Student: How does this starting nanobody sit on its target, an HTH araC/xylS-type domain-containing protein from Flavobacteriaceae?

Target: MFGQWKKVKYTCALMKIETKEDASGKIYGRFMKLLDEQFPVHDIYSLPVERRPSEYAKELHIHVNHLNRVVKKHLGKTTTQVISERVLEESKRLLENTPYSIIEISIVLGFSEPSHFSYFFKKRAGSSPVFYREVKNKKDSWI

Starting design: DVQLQASGGGSVQAGGSLRLSCVASQNISNMRAVGWYRQVPGSQRERVALIAGSYIFYAGSVEGRFTISRDNAKNSIYLQMNNLKPEDSAVYYCRAASFRDYWGQGTQVTVSS

Modelled complex:
Amino acid sequence: MFGQWKKVKYTCALMKIETKEDASGKIYGRFMKLLDEQFPVHDIYSLPVERRPSEYAKELHIHVNHLNRVVKKHLGKTTTQVISERVLEESKRLLENTPYSIIEISIVLGFSEPSHFSYFFKKRAGSSPVFYREVKNKKDSWI
Amino acid sequence: DVQLQASGGGSVQAGGSLRLSCVASQNISNMRAVGWYRQVPGSQRERVALIAGSYIFYAGSVEGRFTISRDNAKNSIYLQMNNLKPEDSAVYYCRAASFRDYWGQGTQVTVSS
């Protein structure tokens, strides 16, 4: 019974994929798996998140330009944008739900300098990581 | 695949020093992290020191006594161990990590009181 469900779903995915789309869809799926498996960050001793598109391409055994084309085709975004969106989501989770310092968060999320993380976060979330955490802590305290 | 060759272990009296070396078969400058771990028989492997980007971490038990470094031109990772204590006795393993983990074969460190 369970094997039947997996077989049908797998077969349907293959039937939807034609020539170029099969190869592109497989690369896209493998990229998303590599990205998603790094999250959630379990502690500050986890391996830092990989933020460099070239390292994903290297693991997939393709050139980074090919990866960029595949990601753009499937999501309409650059590979860096897709990675950054997931990193932003995780940065908010860590700021809200852990006592980790801004430095510790920047390291585990793969930033080379804490100032790069702070700039990244402010640009996308609208406030510094410190202020974001302070607002969250005040709301939790009042509620 | 990347192969790591650890060396520099040996026997030393308490208070002595050793320098461990780990040579990689390929360029490791782009690894997400490189480090040293140690294990005594029957225990879990524990992190001793780690370089991740520009950041360096040490286990509390070795901080101030051990220094990790790397030489990207030589594809090498080092652990300078000073003021060694009997509790530092273990097999020391180097690690280089990207999306894949690579481990050295280990080098034995034995510290006599």
């Amino acid at each position: 019974m369970f094997g039947q469900w997996k077989k049908v779903k797998y077969t349907c995915a293959l039937m939807k994929i034609e020539t170029k789309e099969d190869a592109s869809g497989k690369i896209y799926g493998r990229f998303m798996k590599l990205l998603d498996e790094q999250f959630p960050v379990h502690d500050i001793y986890s391996l830092p998140v990989e933020r460099r598109p070239s390292e994903y391409a290297k693991e997939l055994h393709i050139h980074v330009n090919h990866l960029n084309r595949v990601v753009k085709k499937h999501l309409g975004k650059t590979t860096t944008q897709v990675i950054s969106e997931r990193v932003l989501e995780e940065s908010k989770r860590l700021l809200e739900n852990t006592p980790y310092s801004i430095i510790e968060i920047s390291i585990v999320l793969g930033f080379s300098e804490p100032s790069h993380f702070s700039y990244f976060f402010k640009k996308r979330a609208g406030s510094s990581p410190v202020f974001y955490r302070e607002v969250k802590n005040k709301k939790d305290s009042w509620i | 695949d990347v192969q790591l060759q650890a060396s520099g272990g040996g026997s030393v009296q308490a208070g002595g020093s050793l320098r461990l070396s780990c040579v990689a078969s390929q360029n490791i400058s782009n690894m997400r992290a490189v480090g040293w771990y140690r294990q005594v028989p029957g225990s879990q492997r524990e992190r001793v020191a780690l370089i991740a980007g520009s950041y360096i971490f040490y286990a509390g038990s070795v901080e101030g006594r051990f220094t990790i470094s790397r030489d990207n031109a030589k594809n090498s990772i080092y652990l300078q161990m000073n003021n060694l204590k009997p509790e530092d006795s273990a097999v020391y393993y180097c690690r280089a990590a990207s999306f894949r983990d690579y481990w050295g074969q280990g080098t034995q460190v034995t510290v006599s009181s």

Tutor: The structures here are modeled, so read every effect on binding as a prediction rather than a measurement. Numbering is sequential along each chain. In CDR1, R32 lies against target L47 and E50. CDR2 covers target P48, I107, S112 and P114, while framework R47 meets target Y45. In CDR3, F99 nestles among target L34, E50, Y56 and E59, and R100 forms a salt bridge with that glutamate.

Student: What do N30S and A33L do in CDR1?

Tutor: This design ranks better and becomes the current lead. S30 keeps the backbone hydrogen bond to target R52, and L33 rests on target L47, which alanine only grazed. Binder R32 also gains a salt bridge to target E50. Added hydrophobic contact may help, but neither change is tested alone.

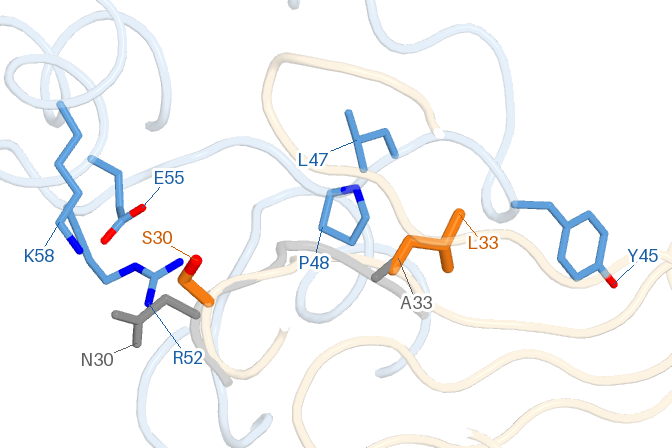
N30S and A33L near target L47 and R52, with old side chains gray, new ones orange and target residues blue. In every panel, a dashed line is a polar contact in that particular model; only those that persist from model to model count as bonds in the text.

Student: And A52L with Y55F in CDR2?

Tutor: The pair is predicted to bind more tightly, and both are kept. Alanine met only target P48, whereas L52 also reaches Y45 and I107, plausibly filling a hydrophobic patch. F55 stays against target I107, S112 and P114, much as tyrosine did.

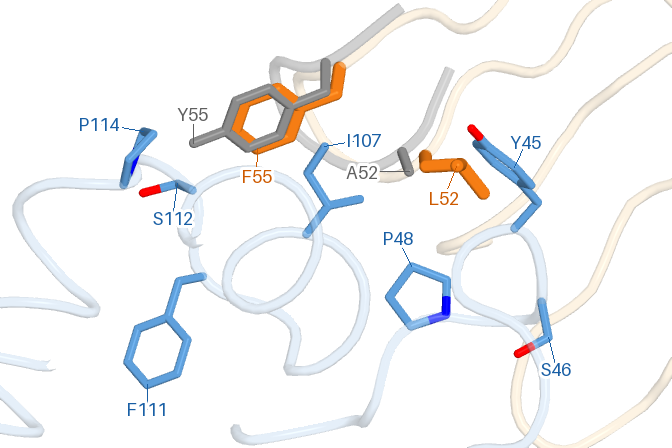
A52L and Y55F beside target Y45, P48, I107 and P114.

Student: What about A97W and F99T in CDR3?

Tutor: They bring a large predicted loss, so the current lead stands. Threonine removes the ring that lay against target L34 and Y56, and tryptophan adds bulk near target L47. The binder cannot be placed reliably, so either explanation is tentative.

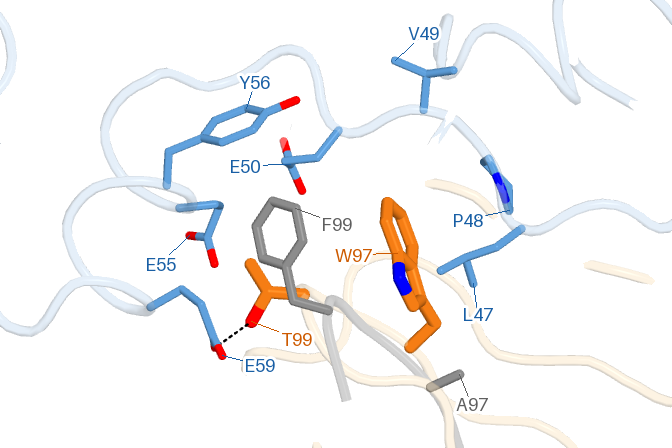
A97W and F99T with target L47, E50, Y56 and E59.

Student: How does L52F fare?

Tutor: It ranks far worse. The binder shifts, and the ring trades target Y45 and I107 for G110, F111 and S112. Binder R32 and L33 both leave target L47. Phenylalanine seems too bulky for the space leucine fills.

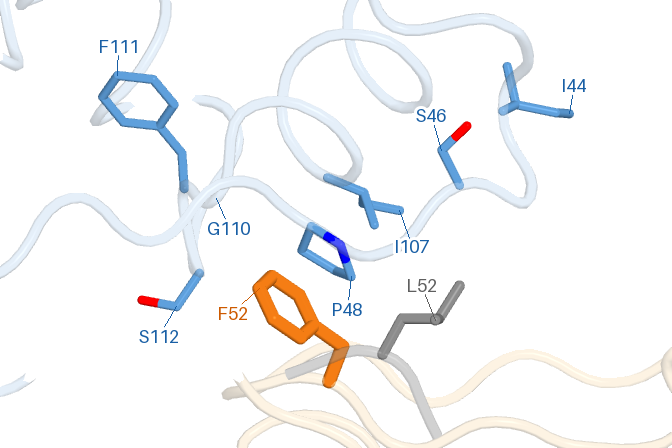
L52F among target P48, I107, G110 and F111.

Student: What happens with L33I and F55D?

Tutor: The predicted effect is strongly negative. The binder moves, and position 33 slides from target S46 and L47 to P48. D55 hydrogen-bonds to target S112 but gives up I107 and P114 and sits near negatively charged E113. Lost hydrophobic contact and repulsion may both contribute.

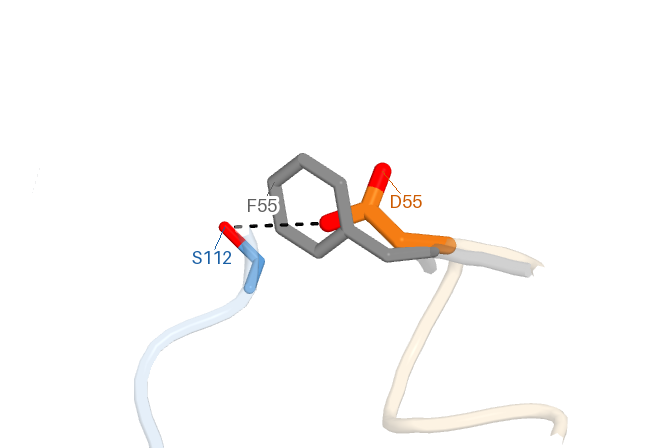
F55D beside target S112, with the old binder overlaid on the new pose.

Student: And G53L by itself?

Tutor: That is a predicted gain, and it joins the current lead. Glycine had no lasting contact, while leucine lies across target P48, G110 and F111. It probably helps by burying more nonpolar loop surface.

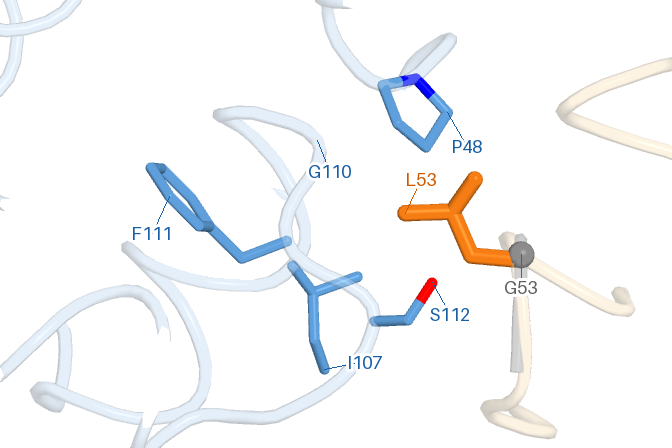
G53L near target P48, G110 and F111.

Student: What do L33Y and S54N give?

Tutor: The ranking hardly moves, and neither is adopted. Y33 adds target P48 to its contacts with S46 and L47, while N54 loses serine's hydrogen bond to the target S112 backbone. The effects could cancel, or both could be small.

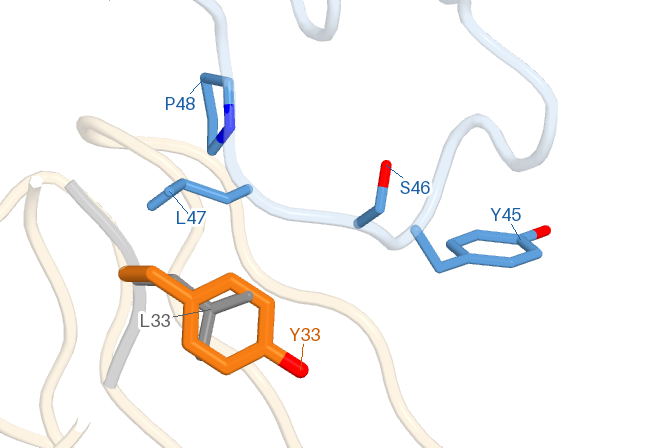
L33Y beside target S46, L47 and P48.

Student: How about F57E with R100Y?

Tutor: This design is predicted to bind far more weakly. E57 loses the ring contact with target Y45, and Y100 replaces the salt bridge to target E59 with a hydrogen bond. The binder shifts, shedding CDR1 contacts too. A charge near target I103 and I107 may be unwelcome, though the pair leaves the cause open.

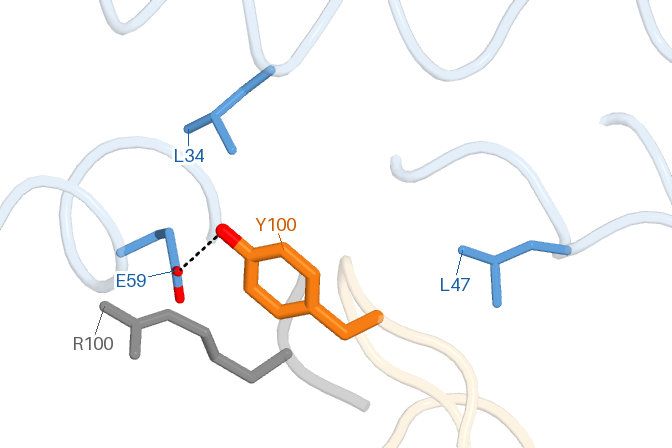
R100Y with target L34, L47 and E59.

Student: And L52I with F99K?

Tutor: The predicted loss is large. I52 touches the same target residues as leucine, but K99 keeps only target E59, losing L34, E50 and Y56. That points toward the missing ring, although isoleucine's different branching could also matter.

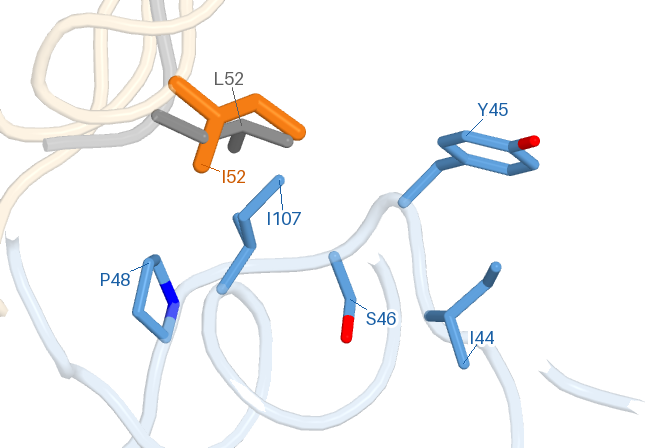
L52I near target Y45, P48 and I107.

Student: What does S30R do?

Tutor: It ranks about the same, so serine stays. Arginine keeps the backbone bond to target R52 and adds a salt bridge to target E55, but approaches the target's positive R52 and K58. Attraction and repulsion may offset each other.

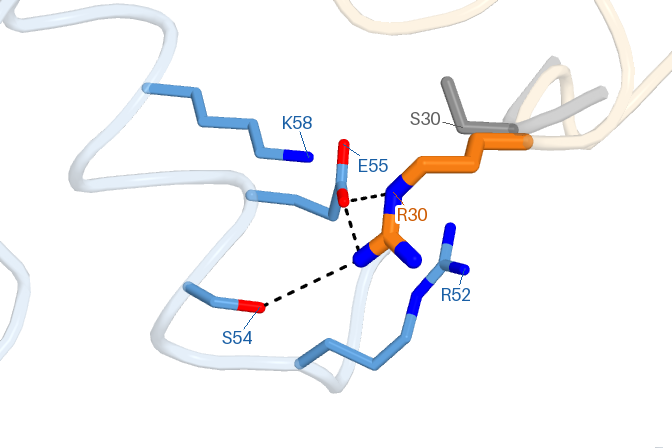
S30R among target R52, E55 and K58.

Student: What about L33I together with L53V?

Tutor: Their predicted effect is negative, and both leucines remain. I33 trades target S46 for P48, and the shorter V53 trades target F111 for S112. Side chains that branch close to the backbone may fit less well, but their separate effects are unknown.

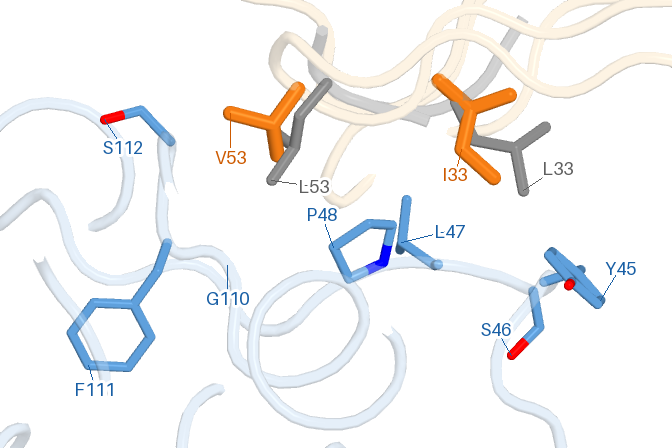
L33I and L53V beside target S46, P48, F111 and S112.

Student: How do F99N and R100K fare?

Tutor: They rank far worse, with no dependable placement of the binder. Lysine preserves the positive charge, whereas asparagine cannot replace a broad hydrophobic face against target L34 and Y56. Every design lacking F99 suffers heavily, which suggests the ring matters, though each carries a second change.

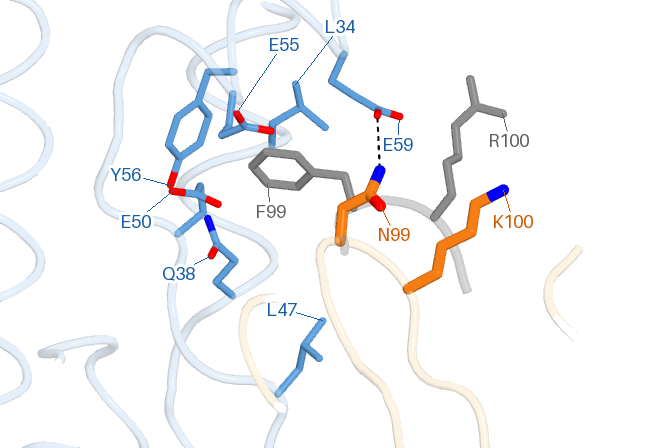
F99N and R100K with target L34, Y56 and E59.

Student: And S98G?

Tutor: Predicted binding is essentially unchanged, and the current lead stays. Serine and glycine both merely brush target L47, so this side chain seems to contribute little.

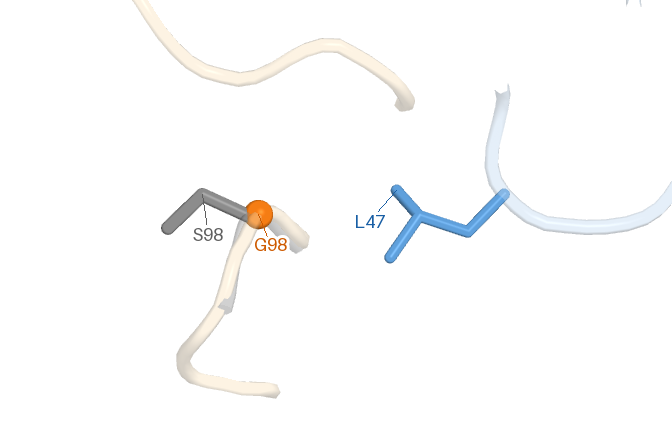
S98G near target L47.

Student: What comes of R32Y and L33R?

Tutor: Together they are predicted to bind much more weakly. Y32 hydrogen-bonds to target E50 but loses arginine's salt bridge there, along with its bonds to target Q38 and the P48 backbone. R33 puts a charge against nonpolar target L47. Either mismatch could be costly.

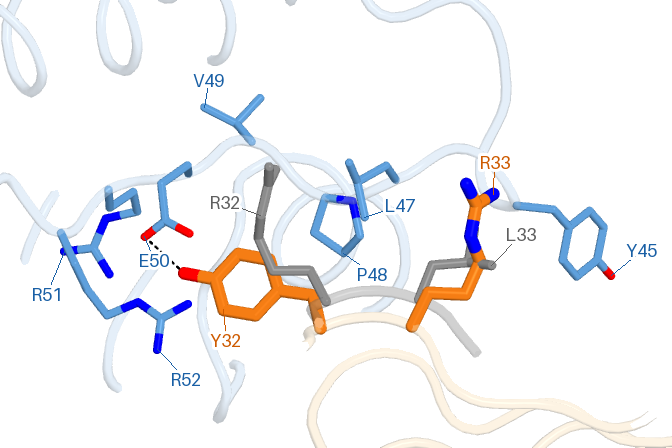
R32Y and L33R along target L47, P48, V49 and E50.

Student: What if F55Y restores the tyrosine?

Tutor: The predicted effect is neutral, so F55 stays. Both rings cover target I107, S112 and P114, and tyrosine's extra hydrogen bond to the S112 backbone brings no evident benefit. This suggests that A52L drove the earlier paired gain.

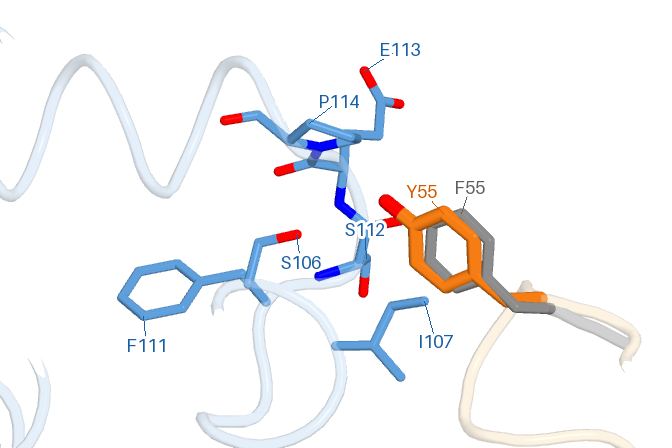
F55Y beside target I107, S112 and P114.

Student: And R100S?

Tutor: It ranks about level and is not carried forward. The salt bridge to target E59 disappears at little apparent cost, perhaps because water competes for those charges. That casts more suspicion on F57E and F99N in the earlier pairs.

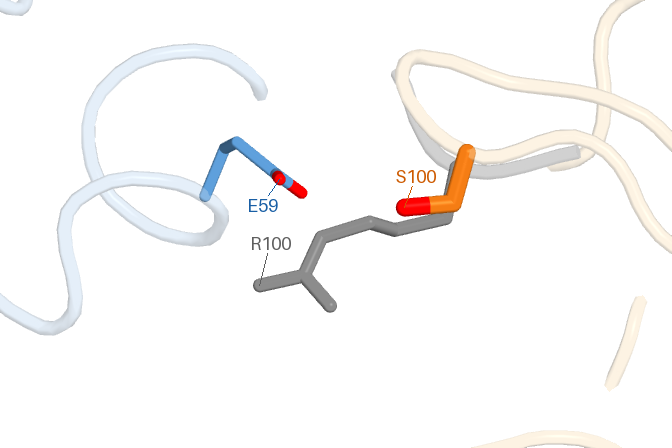
R100S near target E59.

Student: Which design is best overall?

Tutor: The one carrying N30S, A33L, A52L, G53L and Y55F. It ranks far better than the start, and its interface is predicted with confidence.

Final design: DVQLQASGGGSVQAGGSLRLSCVASQNISSMRLVGWYRQVPGSQRERVALILLSFIFYAGSVEGRFTISRDNAKNSIYLQMNNLKPEDSAVYYCRAASFRDYWGQGTQVTVSS

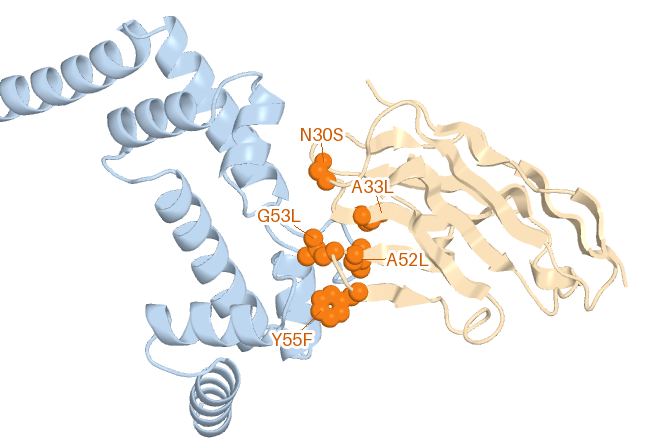
The final complex, with the target pale blue, the binder pale orange and side chains that differ from the start as orange spheres.

Student: So what does this target want from a binder?

Tutor: The predictions favor hydrophobic coverage of the target's Y45 to P48 loop and the patch around I107 and F111, using leucines at binder positions 33, 52 and 53 and either phenylalanine or tyrosine at 55. They also favor keeping binder R32 for its hydrogen bonds and salt bridge, and the rings of F57 and F99, though that evidence comes from paired changes. Binder positions 30, 98 and 100 look more tolerant.

The predictions argue against a bulky ring at 52 and, less directly, against charges at 33, 55 and 57 or polar replacements at 99. Here a well-fitted nonpolar side chain appears to offer more than an extra hydrogen bond or salt bridge.